Student: How does a small helical binder cover an exposed patch of aromatic and aliphatic side chains while satisfying the polar groups among them? That is the problem at this site on a GGDEF domain-containing protein from Eubacteriales.

Target: MFKNLSVTDPLTNMANRRALDEFLAWNWVLYKETKMPISFMMIDIDFFKLYNDNYGHLKGDEVLMLVASYINASCEKGDFVARYGGEEFIVIMLNKDKKEAMKNANNIMQNIYHLNIKHEFSSVSDRLTLSMGITTAHIGTTKEYEDYIKKADEALYEAKQYGRNKYIFIE

Starting minibinder: MKVEDMTKEELIKESEKVLELFKENKEKFKISDYNIRSIELKIDVIKEEPEERGQEIGIILLRHMLEHRAKQ

The predicted pose of the binder on its target:
Amino acid sequence: MFKNLSVTDPLTNMANRRALDEFLAWNWVLYKETKMPISFMMIDIDFFKLYNDNYGHLKGDEVLMLVASYINASCEKGDFVARYGGEEFIVIMLNKDKKEAMKNANNIMQNIYHLNIKHEFSSVSDRLTLSMGITTAHIGTTKEYEDYIKKADEALYEAKQYGRNKYIFIE
Amino acid sequence: MKVEDMTKEELIKESEKVLELFKENKEKFKISDYNIRSIELKIDVIKEEPEERGQEIGIILLRHMLEHRAKQ
């Protein structure tokens, strides 16, 4: 059977990784040449495997859909949001620097916190929380966008190692 | 007229024309709604910049759009 080349995740209706690659392939060169920054944010749901193990995968799917909806609603027009993996999301912020990216991370975190999804099995909160890693591709960089996705992922790992329920920016 | 000789306003108008062609022929030009939105955002940036910076950004954008069109 010929593979269907989709650009959306069927559970969340977010862009998928194919759409992310196409979006960055188009915009990376333009933003480097026009000397504008791009910020990258990698997001993971804290203790999501444990959530599924205790509440069931149908509840987990409902949580993914809800979290995806609120991440999308928290972002500005022109921000690009995709489901990166099972419980991972990525946000690309064109023409946004560190300050703007950190403000967006805080807004997302606050909105998810106030959504108040019970998570009795989390060791960091009474409710579902997120960890986020953020970086900004500065004007004049010689690296590629894949390097910045990796850097955002490294910042996310740091957020998890230092207690979860937080965002960390790495230069 | 060469792209480098266009004013900011001419670059905006021409970029909007090519953008409409992309929007009407997405499959032919292999361009997603996400990238259409990103082009709209870039045109908005050009509109808010002074003439010299707007021209600089506009030249780069229009060249990339025309190059993409030519590949299809």

Tutor: All structures and outcomes here are computed rather than measured, with each effect resting on how a structure prediction model rates the interface.

On the binder's second helix, N35 and S38 hydrogen-bond to target N27, I39 lies against target W26, and K42 reaches target Y31 and T34. On its third helix, R53, I57 and I60 gather around target T34, while H64 meets target L30 and H68 meets target W26.

Student: What happens in the first trial, with the binder mutations R37D+R53N?

Tutor: The pair is predicted to diminish binding greatly. Binder R37 only grazes target K77, but R53 hydrogen-bonds to the backbone of target T34. Neither replacement holds a steady contact, and binder I57 also leaves target T34. Asparagine may be too short to stand in for arginine, though the two mutations cannot be separated.

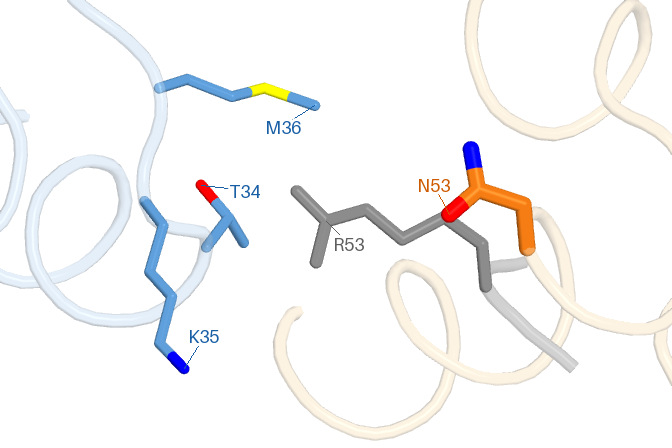
R53N near target T34, K35 and M36, with the old side chain gray, the new one orange and target residues blue. In every panel, a dashed line is a polar contact in that particular model; the text follows the consensus of the predictions, so the two can differ.

Student: And I60V, on the third helix?

Tutor: Predicted binding is essentially unchanged. Valine keeps isoleucine's contacts with target E33 and T34 and adds target L30, so a smaller branched side chain seems sufficient. The mutation is not kept.

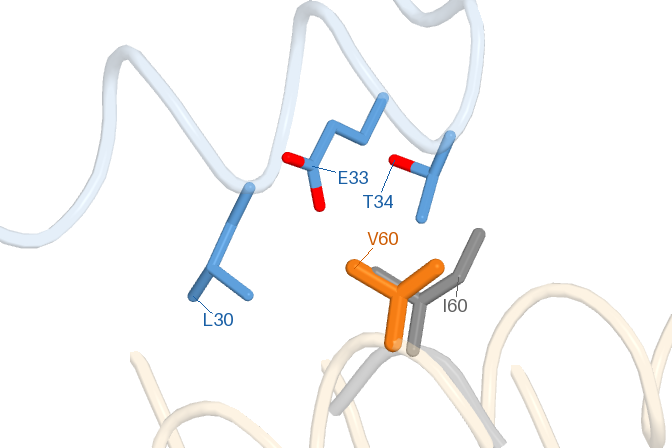
I60V with target L30, E33 and T34.

Student: What about its neighbor, L61F?

Tutor: That design is about as likely to bind, by the model. Leucine only brushes target L30, whereas phenylalanine rests against it. The added contact brings no evident benefit, and leucine stays.

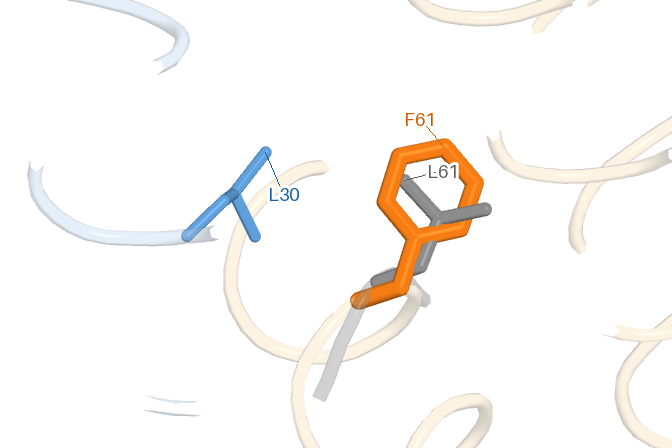
L61F beside target L30.

Student: How does N35Y+I39F fare on the second helix?

Tutor: It is far less likely to bind, by the model, which cannot place the binder reliably. Originally binder N35 hydrogen-bonds to target N27 and the backbone of target E22, and both N35 and I39 touch target W26. Two large rings may crowd that tryptophan and disrupt the polar pairing.

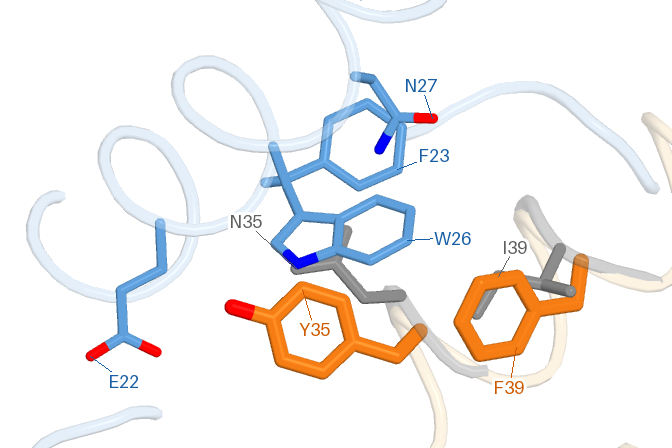
N35Y+I39F with target E22, F23, W26 and N27.

Student: What does R37K+R53E do?

Tutor: It is predicted to diminish binding sharply. The binder shifts, its K37 sits near the like-charged target K77, and E53 has no lasting partner. Glutamate cannot donate arginine's hydrogen bond to the target T34 backbone, so both that loss and repulsion may contribute.

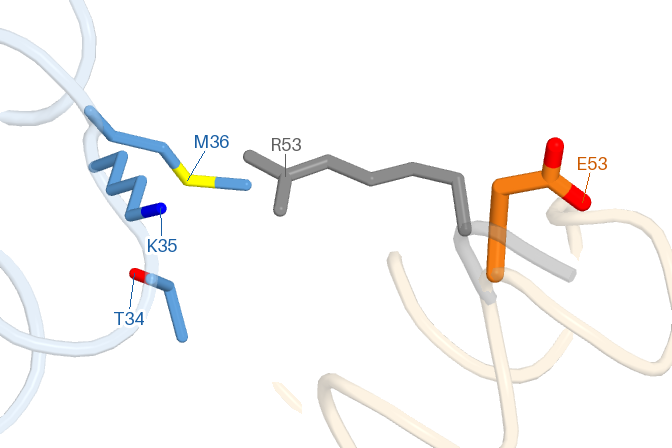
R53E near target T34, K35 and M36.

Student: And H64I, farther along the third helix?

Tutor: By the model, this variant is much less likely to bind. Histidine touches target L30, and isoleucine touches both that residue and target W26. Binder K42 and I60 also gain contact with target L30, but K42 loses its hydrogen bond to target T34. That loss may matter, though the contacts do not clearly explain so large a drop.

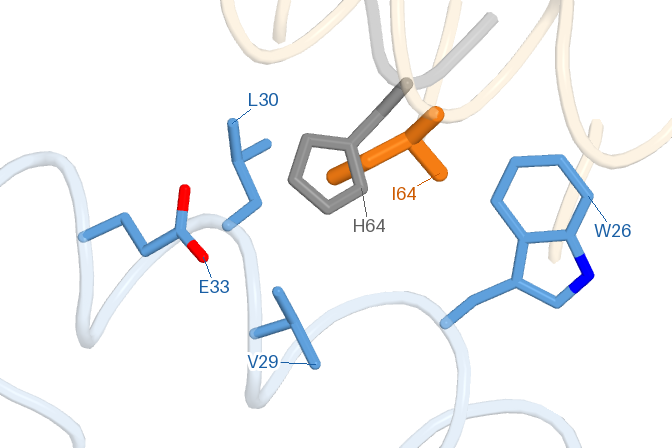
H64I with target W26, V29, L30 and E33.

Student: What comes of S38D+I39W?

Tutor: Predicted binding falls steeply, and no dependable arrangement emerges. Binder S38 normally fits against target F23 and hydrogen-bonds to target N27, while I39 meets target W26. Burying a charge beside a bulky indole plausibly overloads this close fit, although either mutation could be responsible.

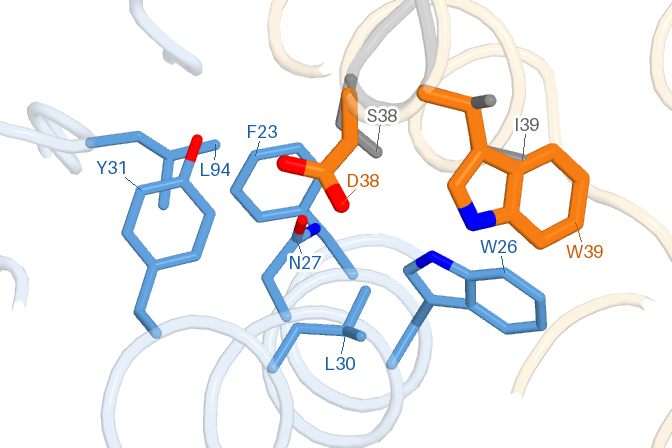
S38D+I39W laid onto the earlier pose, with target F23, W26, N27, L30, Y31 and L94.

Student: How about I57Y?

Tutor: It is predicted to diminish binding substantially. Like isoleucine, tyrosine lies against target T34 and M36, and it adds a hydrogen bond to the target T34 backbone. However, binder R53 loses its own bond there, N35 loses its bond to target E22, and S38 leaves target F23. The larger ring seems to gain a local contact by unsettling others.

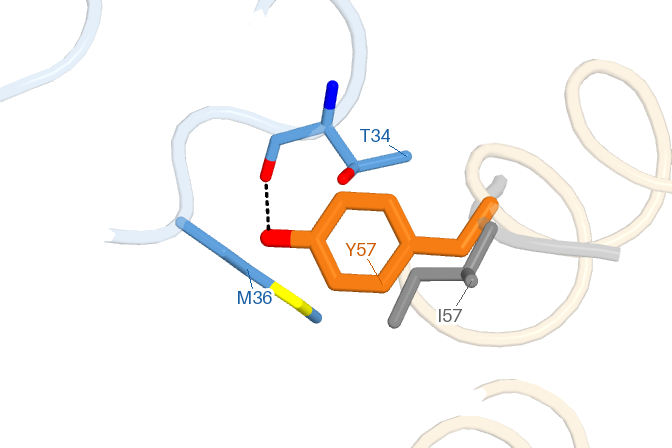
I57Y with target T34 and M36.

Student: And the combination I57Y+M65E?

Tutor: It too is far less likely to bind than the starting design, by the model. Binder M65 only skims target W26, and the variant's placement is too uncertain to read new contacts. Glutamate evidently offers no rescue for the tyrosine.

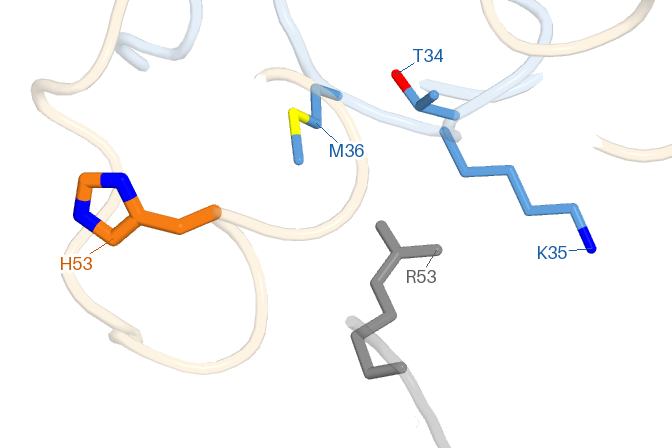
R53H, from the I39D+R53H trial, laid onto the earlier pose near target T34, K35 and M36.

Student: Just before that combination comes the trial of I39D+R53H. What is its outcome?

Tutor: It is predicted to diminish binding severely, again without a trustworthy placement. Aspartate puts a charge where binder I39 covers target W26, and histidine probably lacks arginine's reach to the target T34 backbone. Their separate effects are unknown.

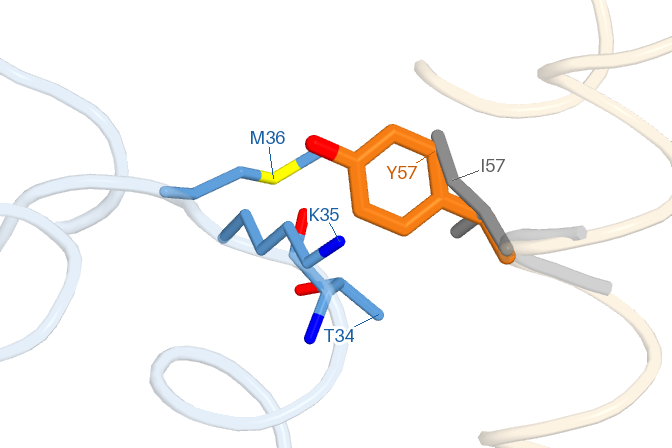
I57Y, from the I57Y+M65E trial, laid onto the earlier pose near target T34, K35 and M36.

Student: What does a small side chain do, as in I57S?

Tutor: The design becomes much less likely to bind, by the model, and finds no convincing position on the target. Serine presumably cannot replace the nonpolar surface that isoleucine presents to target T34 and M36.

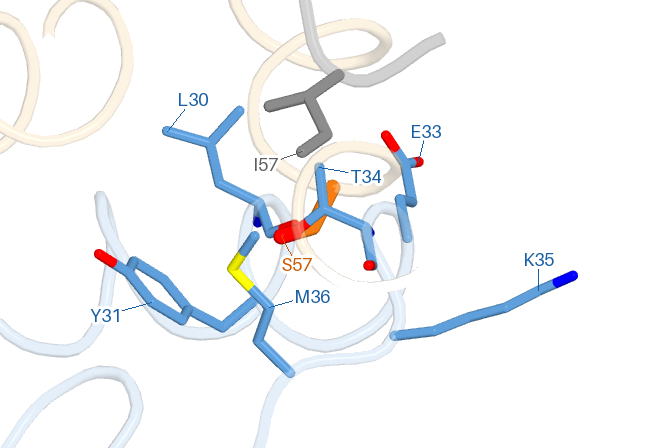
I57S laid onto the earlier pose, with target L30, Y31, E33, T34, K35 and M36.

Student: And a charged one, I57D?

Tutor: That is predicted to diminish binding, though less drastically. The binder moves, and aspartate keeps target M36 but exchanges target T34 for a hydrogen bond to target N95. Binder S38 loses target F23 and N27, and I39 loses target W26. New contacts, including binder F22 against target W26, may partly compensate.

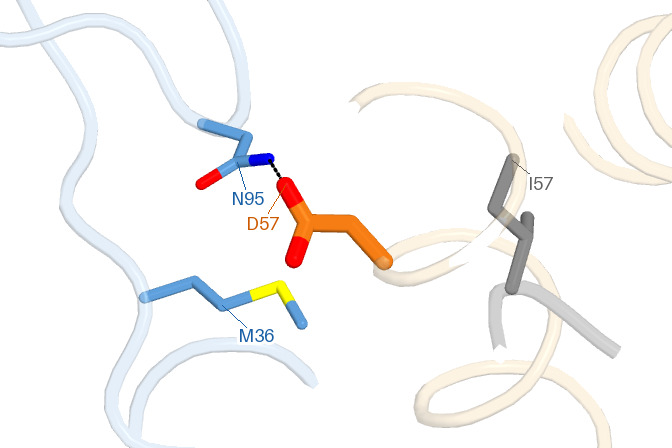
I57D with target M36 and N95, the old binder laid onto the new pose.

Student: What about the neutral amide, I57N?

Tutor: It is far less likely to bind, by the model. Asparagine retains target T34 but not M36, and binder R53 loses its backbone hydrogen bond. Since larger, smaller, charged and polar replacements all fare worse, isoleucine's shape and nonpolar character probably both matter. The starting sequence remains the best design so far.

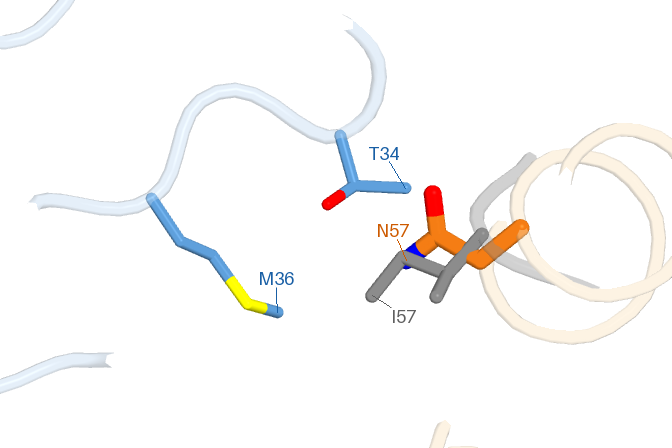
I57N with target T34 and M36.

Student: Back on the second helix, what does K42F do?

Tutor: It is predicted to boost binding. Lysine touches target Y31 and hydrogen-bonds to target T34. Phenylalanine gives up that bond but nestles among target L30, Y31, T34 and M36, a largely nonpolar hollow that probably suits a ring better than a charge. Although binder I57 loses target M36 and H64 loses target L30, this becomes the best design so far.

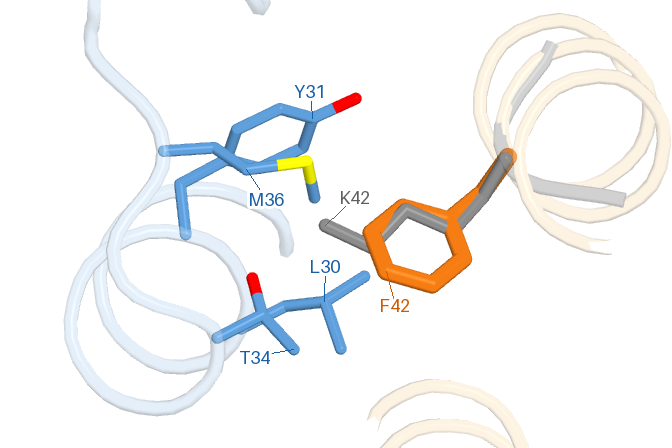
K42F with target L30, Y31, T34 and M36.

Student: With K42F carried forward, how does I39T+E67D fare?

Tutor: The result is more likely to bind, by the model, and both mutations are kept. Where isoleucine simply rests against target W26, threonine forms a hydrogen bond, plausibly with the indole NH. Binder position 67 has no stable target contact before or after. That makes threonine the likelier contributor, but no trial isolates it.

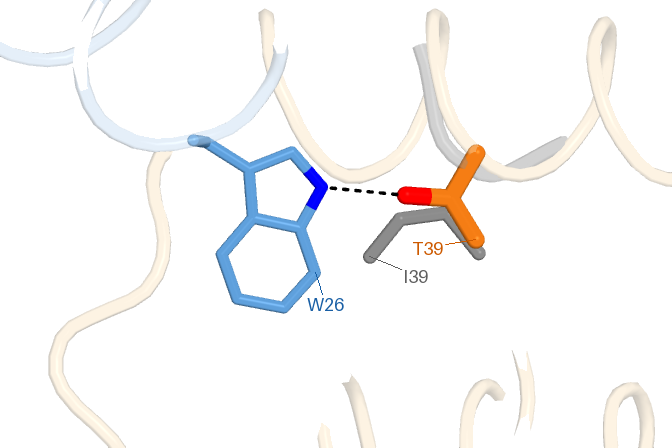
I39T beside target W26.

Student: And L41G+F42M on that design?

Tutor: Predicted binding stays about level, so neither is kept. Binder L41, by now against target G78, loses that contact as glycine. Methionine retains target L30 and Y31 but not T34 or M36. Meanwhile binder D44 forms a salt bridge with target K77 as binder R37 leaves it, and H64 regains target L30. These gains may offset the losses.

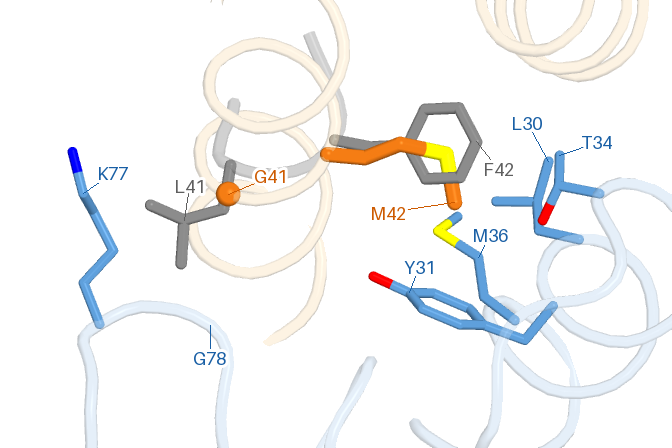
L41G+F42M with target L30, Y31, T34, M36, K77 and G78.

Student: Which design is best overall?

Tutor: The one carrying I39T+K42F+E67D. By the model, it is far more likely to bind than the start, and its interface is predicted with confidence.

Final sequence: MKVEDMTKEELIKESEKVLELFKENKEKFKISDYNIRSTELFIDVIKEEPEERGQEIGIILLRHMLDHRAKQ

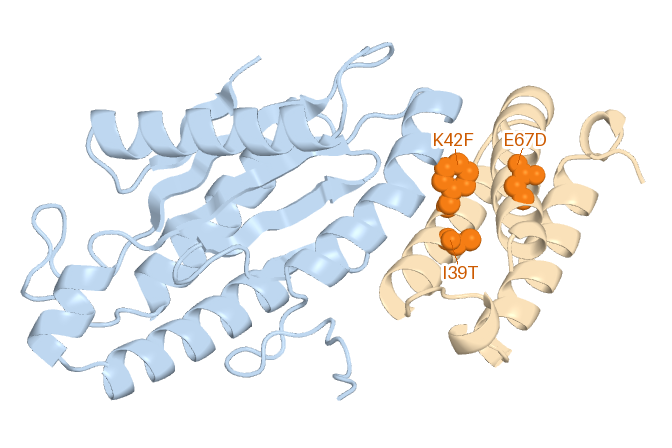
The final complex, with the target pale blue, the binder pale orange and side chains that differ from the start as orange spheres.

Student: So what does this target want from a binder?

Tutor: The predictions favor a nonpolar side chain at binder position 42, against target L30 and Y31: phenylalanine, or methionine in the combination tried. They favor isoleucine at 57 beside target T34, and apparently a long donor, arginine, at 53 for that residue's backbone.

Around target W26 and N27, the favored design uses compact hydrogen-bonding residues, binder N35, S38 and T39, though that evidence comes from paired mutations. It also keeps binder H64, which ends up touching target W26 and hydrogen-bonding to its backbone. Binder positions 60 and 61 tolerate the nonpolar swaps tried.

The predictions argue against bulky rings or acidic groups in the cluster at binder positions 35, 38 and 39, against polar or oversized residues at 57, and against isoleucine at 64.